The target is a DUF1540 domain-containing protein from Clostridium. Its binding site is a largely hydrophobic helical surface bordered by loops that offer polar side chains and exposed backbone.

Target sequence: MTKLTCNANGCVNNIGGYCTARYIDINIKQENEKDKDLIFCSTFGERNLAEALREFGNVNLGGAIEQALNPDEVVLTPFVNCIAYKCLYNDNGRCEAKNVMIASLNKEGTKPYCETYE

The starting design, a 72-residue minibinder with three helices: SQMARYVAQTAREARRLLRKVRDRESRRYLRRLHRAARRVQRGEATVEDAVQARLDYMNHLQRKHRELRAQQ

Target F56 and L61 meet several binder side chains each, while target I15, G16 and P71 face the later turns of binder helix 3. Every structure here is modelled, and every binding outcome is a prediction drawn from that model, not a measurement. Each candidate alters the parent, the best binder so far, and its replacements carry forward only if it becomes the new parent.

The first candidate, Q62L, replaces a helix 3 glutamine that hydrogen-bonds to the backbone of target G16. The predicted stability of the complex is about unchanged, and the parent stays. Leucine rests against target I15, while binder H65 loses its packing against target G16. The new nonpolar contact may simply offset what is lost.

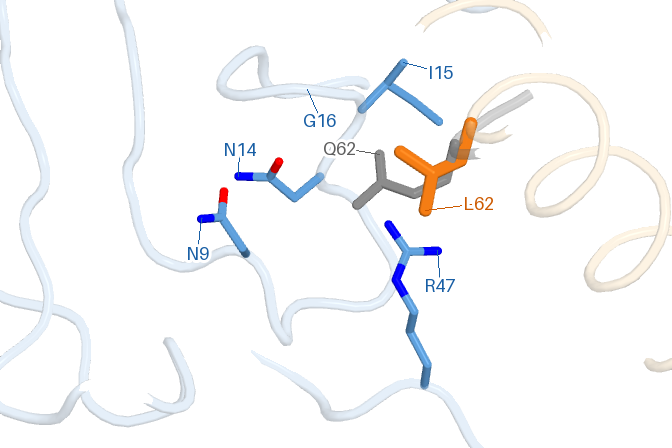
Q62L near target I15 and G16, with the old side chain gray, the new one orange and target residues blue. Here and below, any dashes link polar atoms that lie close in one sampled model; the text counts only contacts that most of the models share.

N59L replaces a helix 3 asparagine bonded to target R47, and Q72V changes the last residue, which grazes target P71 and D72. Binding is expected to decrease. The leucine only brushes target R47 and the valine finds no lasting partner, so the missing hydrogen bond is a plausible cause.

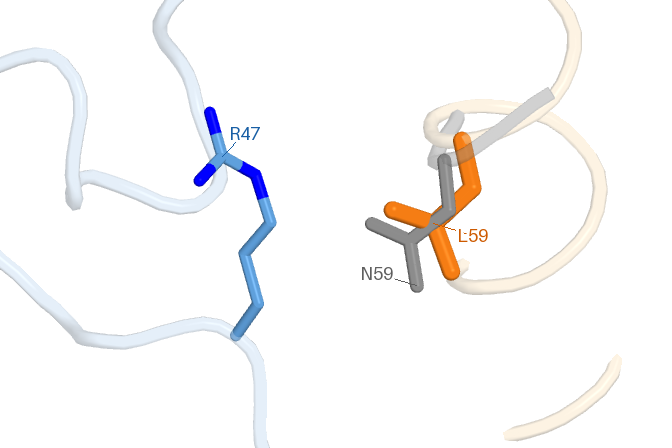
N59L beside target R47.

Y57P and Q62N both fall in helix 3, where the tyrosine lies against target L61 and the glutamine bonds to target G16. This candidate shows poorer predicted binding. Asparagine keeps the backbone bond and adds target I15, but proline makes no stable contact. Lacking a backbone NH, it may also strain the main binding helix.

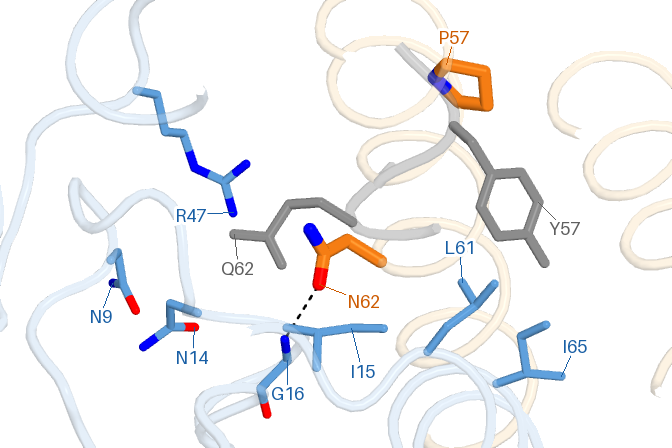
Q62N and Y57P with target I15, G16, L61 and I65.

Y6F removes the hydroxyl from a helix 1 ring lying on target F56 and G57, while V47S replaces a helix 3 valine that skims target L53. With both introduced, the prediction is impaired binding. Phenylalanine keeps both partners and serine loses only a marginal one, so the contacts explain little.

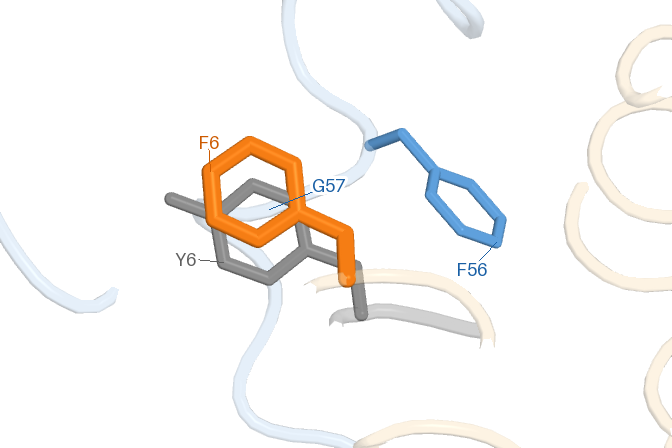
Y6F beside target F56 and G57.

R54F replaces a helix 3 arginine that bonds to the backbone of target F56 and lies against target F56, V59 and L61. Modelled binding stays about level, so the parent stands. The ring keeps those packing partners and adds target A52, perhaps compensating for the hydrogen bond it cannot make.

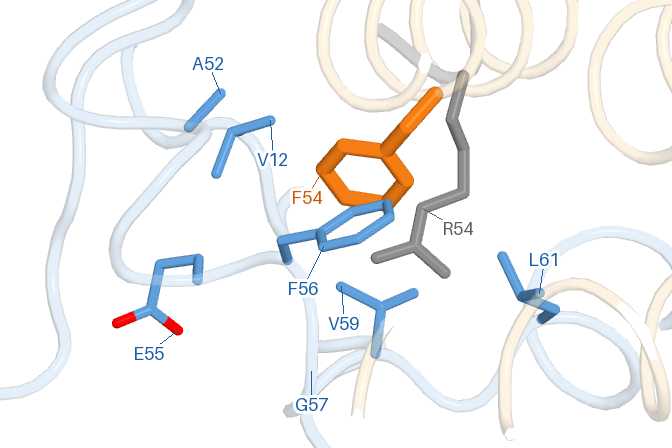
R54F among target A52, F56, V59 and L61.

Q9D changes a helix 1 glutamine at the edge of target R22, and V21M a loop valine resting on target I65. Recognition of the target is predicted to deteriorate. Aspartate forms no salt bridge with the arginine, and the longer methionine reaches nothing new. Neither change clearly accounts for the decline.

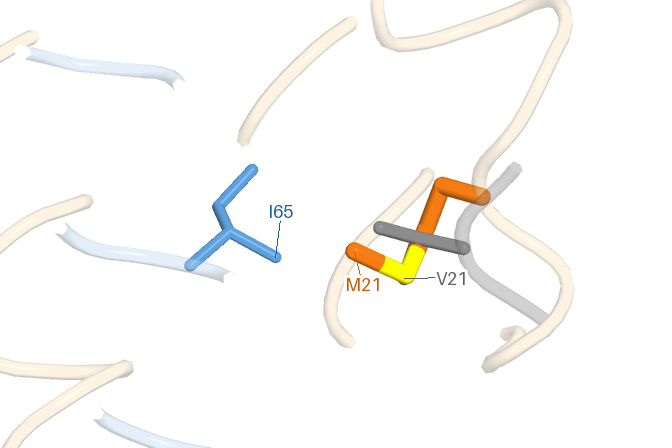
V21M beside target I65.

M3I replaces a helix 1 methionine touching target L53 and F56, and A50S a helix 3 alanine just within reach of target F56. The pair is predicted to destabilize the complex. Neither new residue holds a contact, and binder T10 leaves target F56. Thinner nonpolar cover here may be responsible, despite new contacts from binder Q2 and E48.

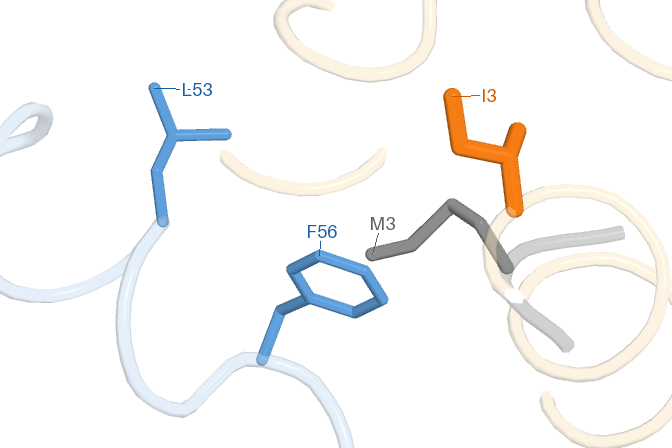
M3I with target L53 and F56.

Y6D and T10I sit a turn apart in helix 1, where both old residues touch target F56 and the tyrosine also meets target G57. Binding is expected to increase, and this candidate becomes the parent. Aspartate keeps only target G57, while isoleucine spans target F56, G57 and L61. Binder A50 settles onto target F56 and binder R54 bonds to target N13, although binder N59 loses its bond to target R47. Broader packing may explain the gain, but neither replacement is tested alone.

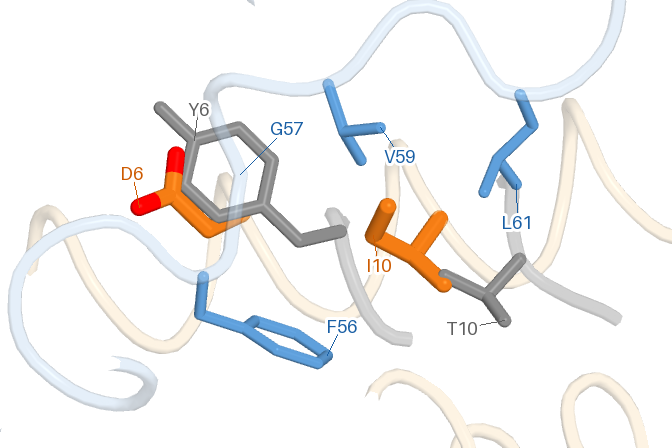
T10I and Y6D with target F56, G57, V59 and L61.

R54Y replaces the arginine, which now bonds to target N13 and the backbone of target E55 and F56. With it comes Q72V, at a glutamine now bonded to target D72. Predicted binding is far poorer. Tyrosine lies against target F56 and L61 without those bonds, valine is unengaged, and the binder shifts, breaking the salt bridge from its E13 to target R22. The combined loss of polar anchors probably matters, since a ring at binder position 54 was tolerated earlier.

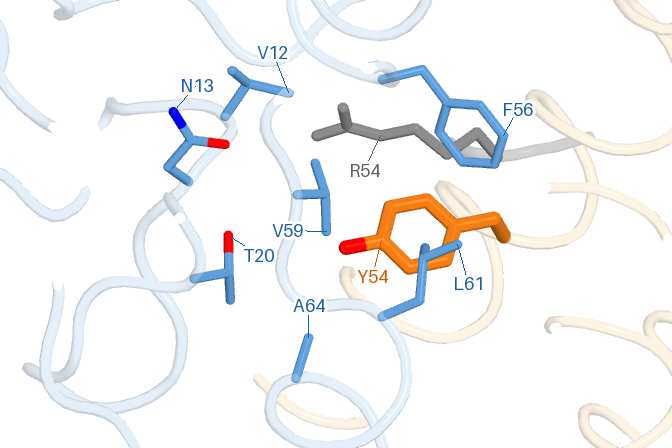
R54Y among target N13, F56, V59 and L61.

I10Y and A14M enlarge two helix 1 residues: the isoleucine spanning target F56, G57 and L61, and an alanine that grazes target L61. The computed verdict is weaker binding. Yet tyrosine adds target V59 and a backbone bond to target F56, and methionine reaches target L61. These gains do not explain the result, though crowding is possible.

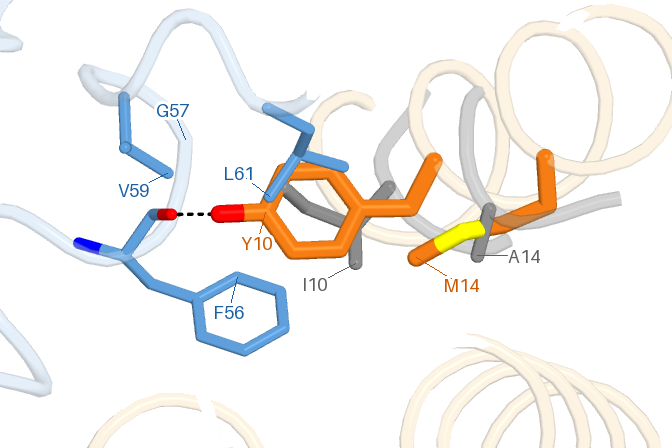
I10Y and A14M with target F56, G57, V59 and L61.

A14S makes that same alanine polar, and V21E puts a charge in place of the loop valine on target I65. Binding would be severely compromised, according to the model. Neither new residue stays in contact, binder L33 leaves target L61, and the salt bridge to target R22 disappears. Polar groups are costly to strip of water, which probably makes them poor partners for this nonpolar patch.

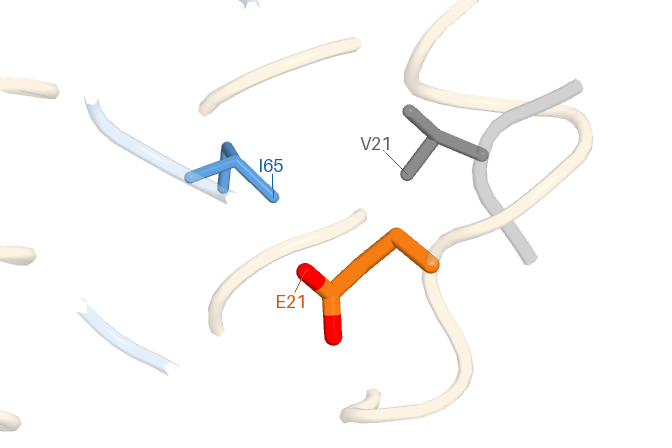
V21E beside target I65.

A50I enlarges the helix 3 alanine now seated against target F56. Recognition is expected to deteriorate. Isoleucine keeps that contact, but binder I10 loses target L61 and binder R54 trades its bond to target N13 for one to the backbone of target A52. The branched side chain seems to displace its neighbours.

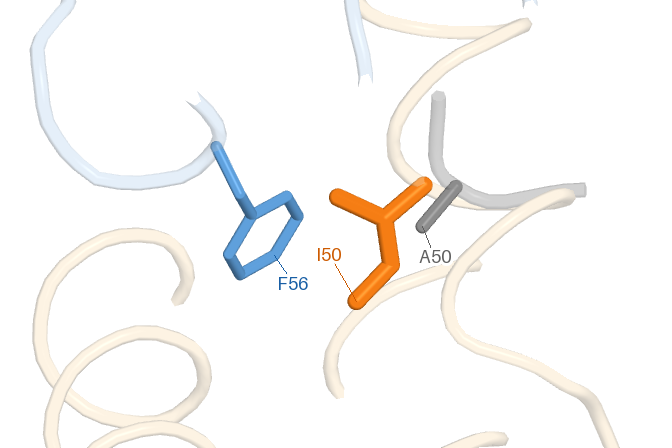
A50I against target F56.

D6Y restores the helix 1 tyrosine where aspartate touches target G57, and V51S replaces a helix 3 valine nestled among target L49, A52, L53 and F56. The modelled complex is destabilized. Tyrosine regains target F56, while serine bonds to the backbone of target L53 but gives up target L49 and A52. One hydrogen bond is probably poor payment for that hydrophobic packing.

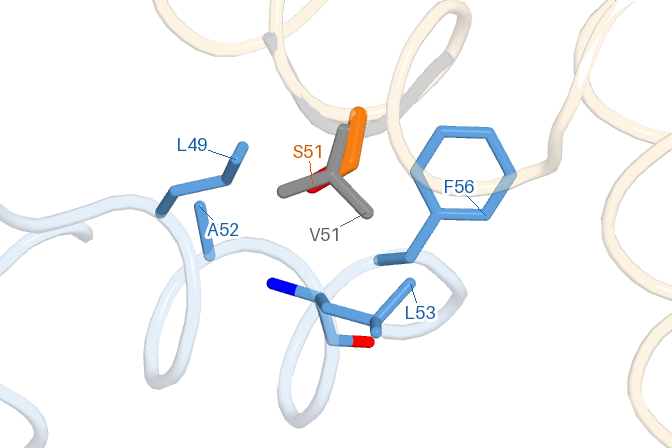
V51S among target L49, A52, L53 and F56.

D6K reverses the charge next to target G57, and A50L enlarges the alanine on target F56. Binding is expected to fall sharply relative to the parent. Lysine lies against target F56, leucine hardly reaches it, and binder I10 loses target L61. Bulk at binder position 50 may again disturb the fit, though the charge reversal could contribute.

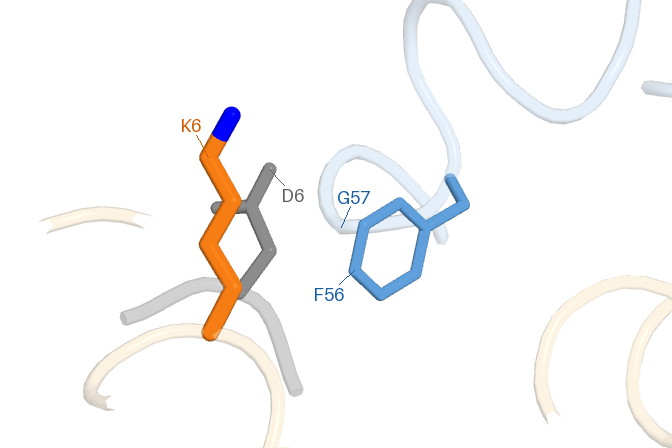
D6K beside target F56 and G57.

L17F replaces a helix 1 leucine that contacts target L61 and G62. This candidate shows poorer predicted binding. Phenylalanine keeps only the glycine, and binder M3 loses target F56. The flat, rigid ring apparently fits against target L61 less well than leucine does.

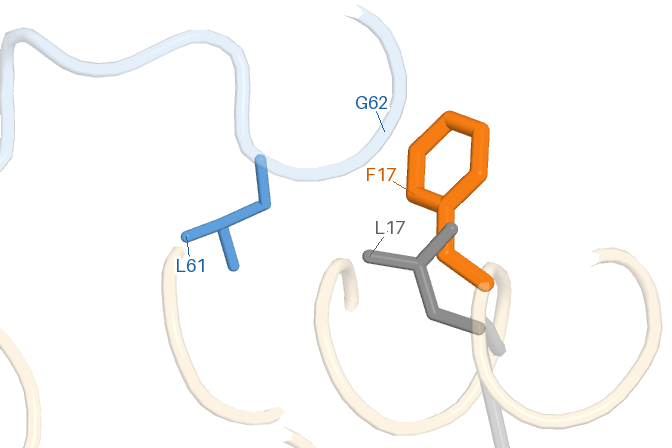
L17F with target L61 and G62.

L33I swaps the helix 2 leucine on target L61 for its isomer. The prediction is impaired binding. Isoleucine makes only glancing contact, binder I10 also loses target L61, and binder M3 and A50 lose target F56. Branching nearer the backbone may loosen packing across this whole area.

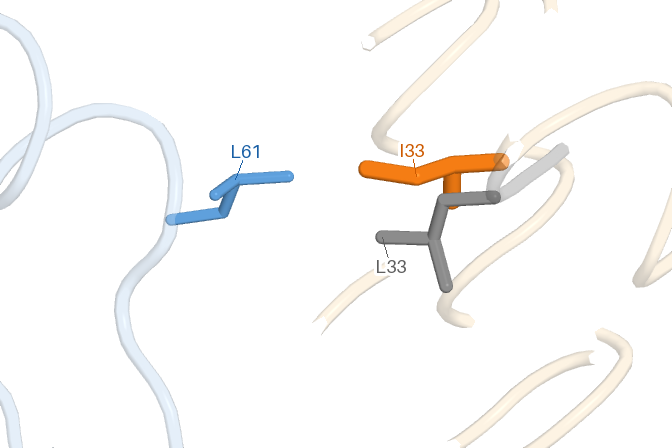
L33I beside target L61.

D6N neutralizes the aspartate at target G57, and L68F replaces a leucine late in helix 3 that rests on target L69. Modelled binding is greatly compromised. Asparagine moves onto target F56, phenylalanine finds no stable partner, and binder I10 and L33 both leave target L61. Losing packing in two regions may explain the size of the drop.

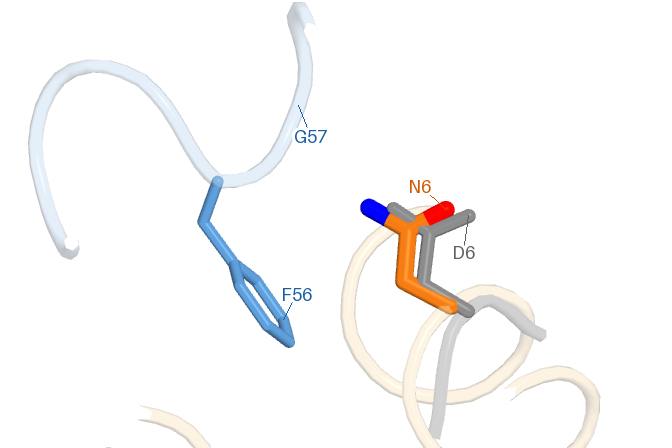
D6N near target F56 and G57, with the old binder laid onto the new pose.

R54Q puts a shorter, neutral side chain in place of the arginine bonded to target N13 and the backbone of target E55 and F56. Recognition is predicted to improve, making this the new parent. Glutamine keeps only the bond to target F56, but adds target L61 to its packing against target F56 and V59. Binder N59 also regains its bond to target R47. The compact amide may fit more easily than arginine while supplying a bond that neither aromatic replacement makes.

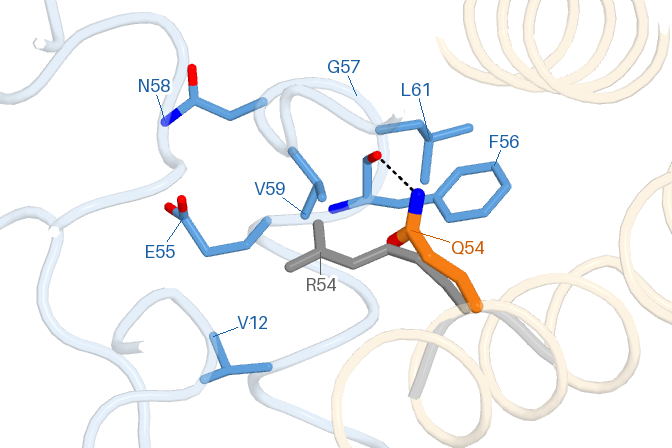
R54Q among target E55, F56, V59 and L61.

I10T restores threonine where isoleucine touches target F56 and L61. Alongside it, H65Q replaces a helix 3 histidine that contacts target I15, G16, Y18, A68 and P71 and bonds to the backbone of target A68. The pair is predicted to stabilize the complex, and both are kept. Threonine touches only target F56, and glutamine retains target I15, A68 and P71. Binder R69, however, gains a backbone bond to target G16 and packing against target P71. Glutamine may leave room for that arginine, but the two replacements cannot be judged separately.

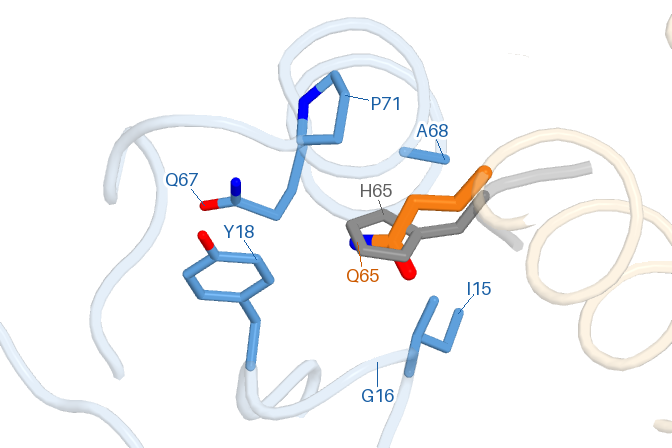
H65Q among target I15, G16, Y18, A68 and P71.

This last candidate is the best overall. It differs from the start by Y6D, R54Q and H65Q, its predicted binding is far better, and its interface is modelled with confidence.

Final sequence: SQMARDVAQTAREARRLLRKVRDRESRRYLRRLHRAARRVQRGEATVEDAVQAQLDYMNHLQRKQRELRAQQ

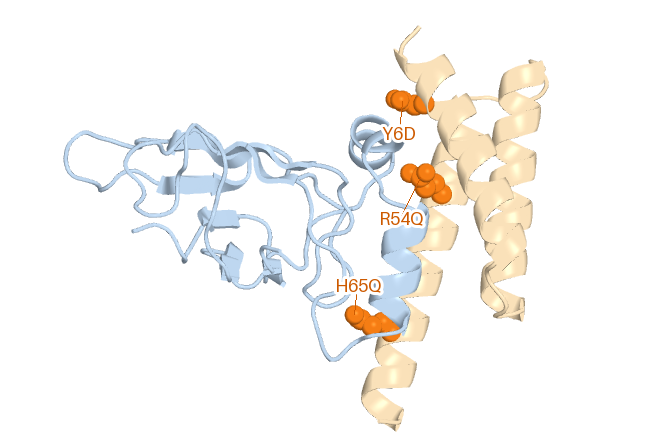
The final complex, with the target pale blue, the binder pale orange and side chains that differ from the start as orange spheres.

For this target, the predictions favor a closely fitted hydrophobic face built mainly on helix 3. Binder V51 sits among target L49, A52, L53 and F56, with a small alanine beside it at position 50. Binder M58 and L61 cover the surface around target I15 and A64, though neither is varied here. Leucines at binder positions 17 and 33 suit target L61, while binder V21 and L68 give target I65 and L69 aliphatic partners.

Around that face, the models favor polar side chains that reach specific partners: binder Q54 to the backbone of target F56, binder N59 to target R47, and binder R69 to the backbone of target G16 and P71. Binder D6 and Q65 belong to the favored design, but their support comes only from paired replacements. The predictions argue against extra bulk at binder positions 17 and 50 and altered branching at 33. Less directly, they also discourage proline within helix 3 and polar residues at binder positions 21 and 51.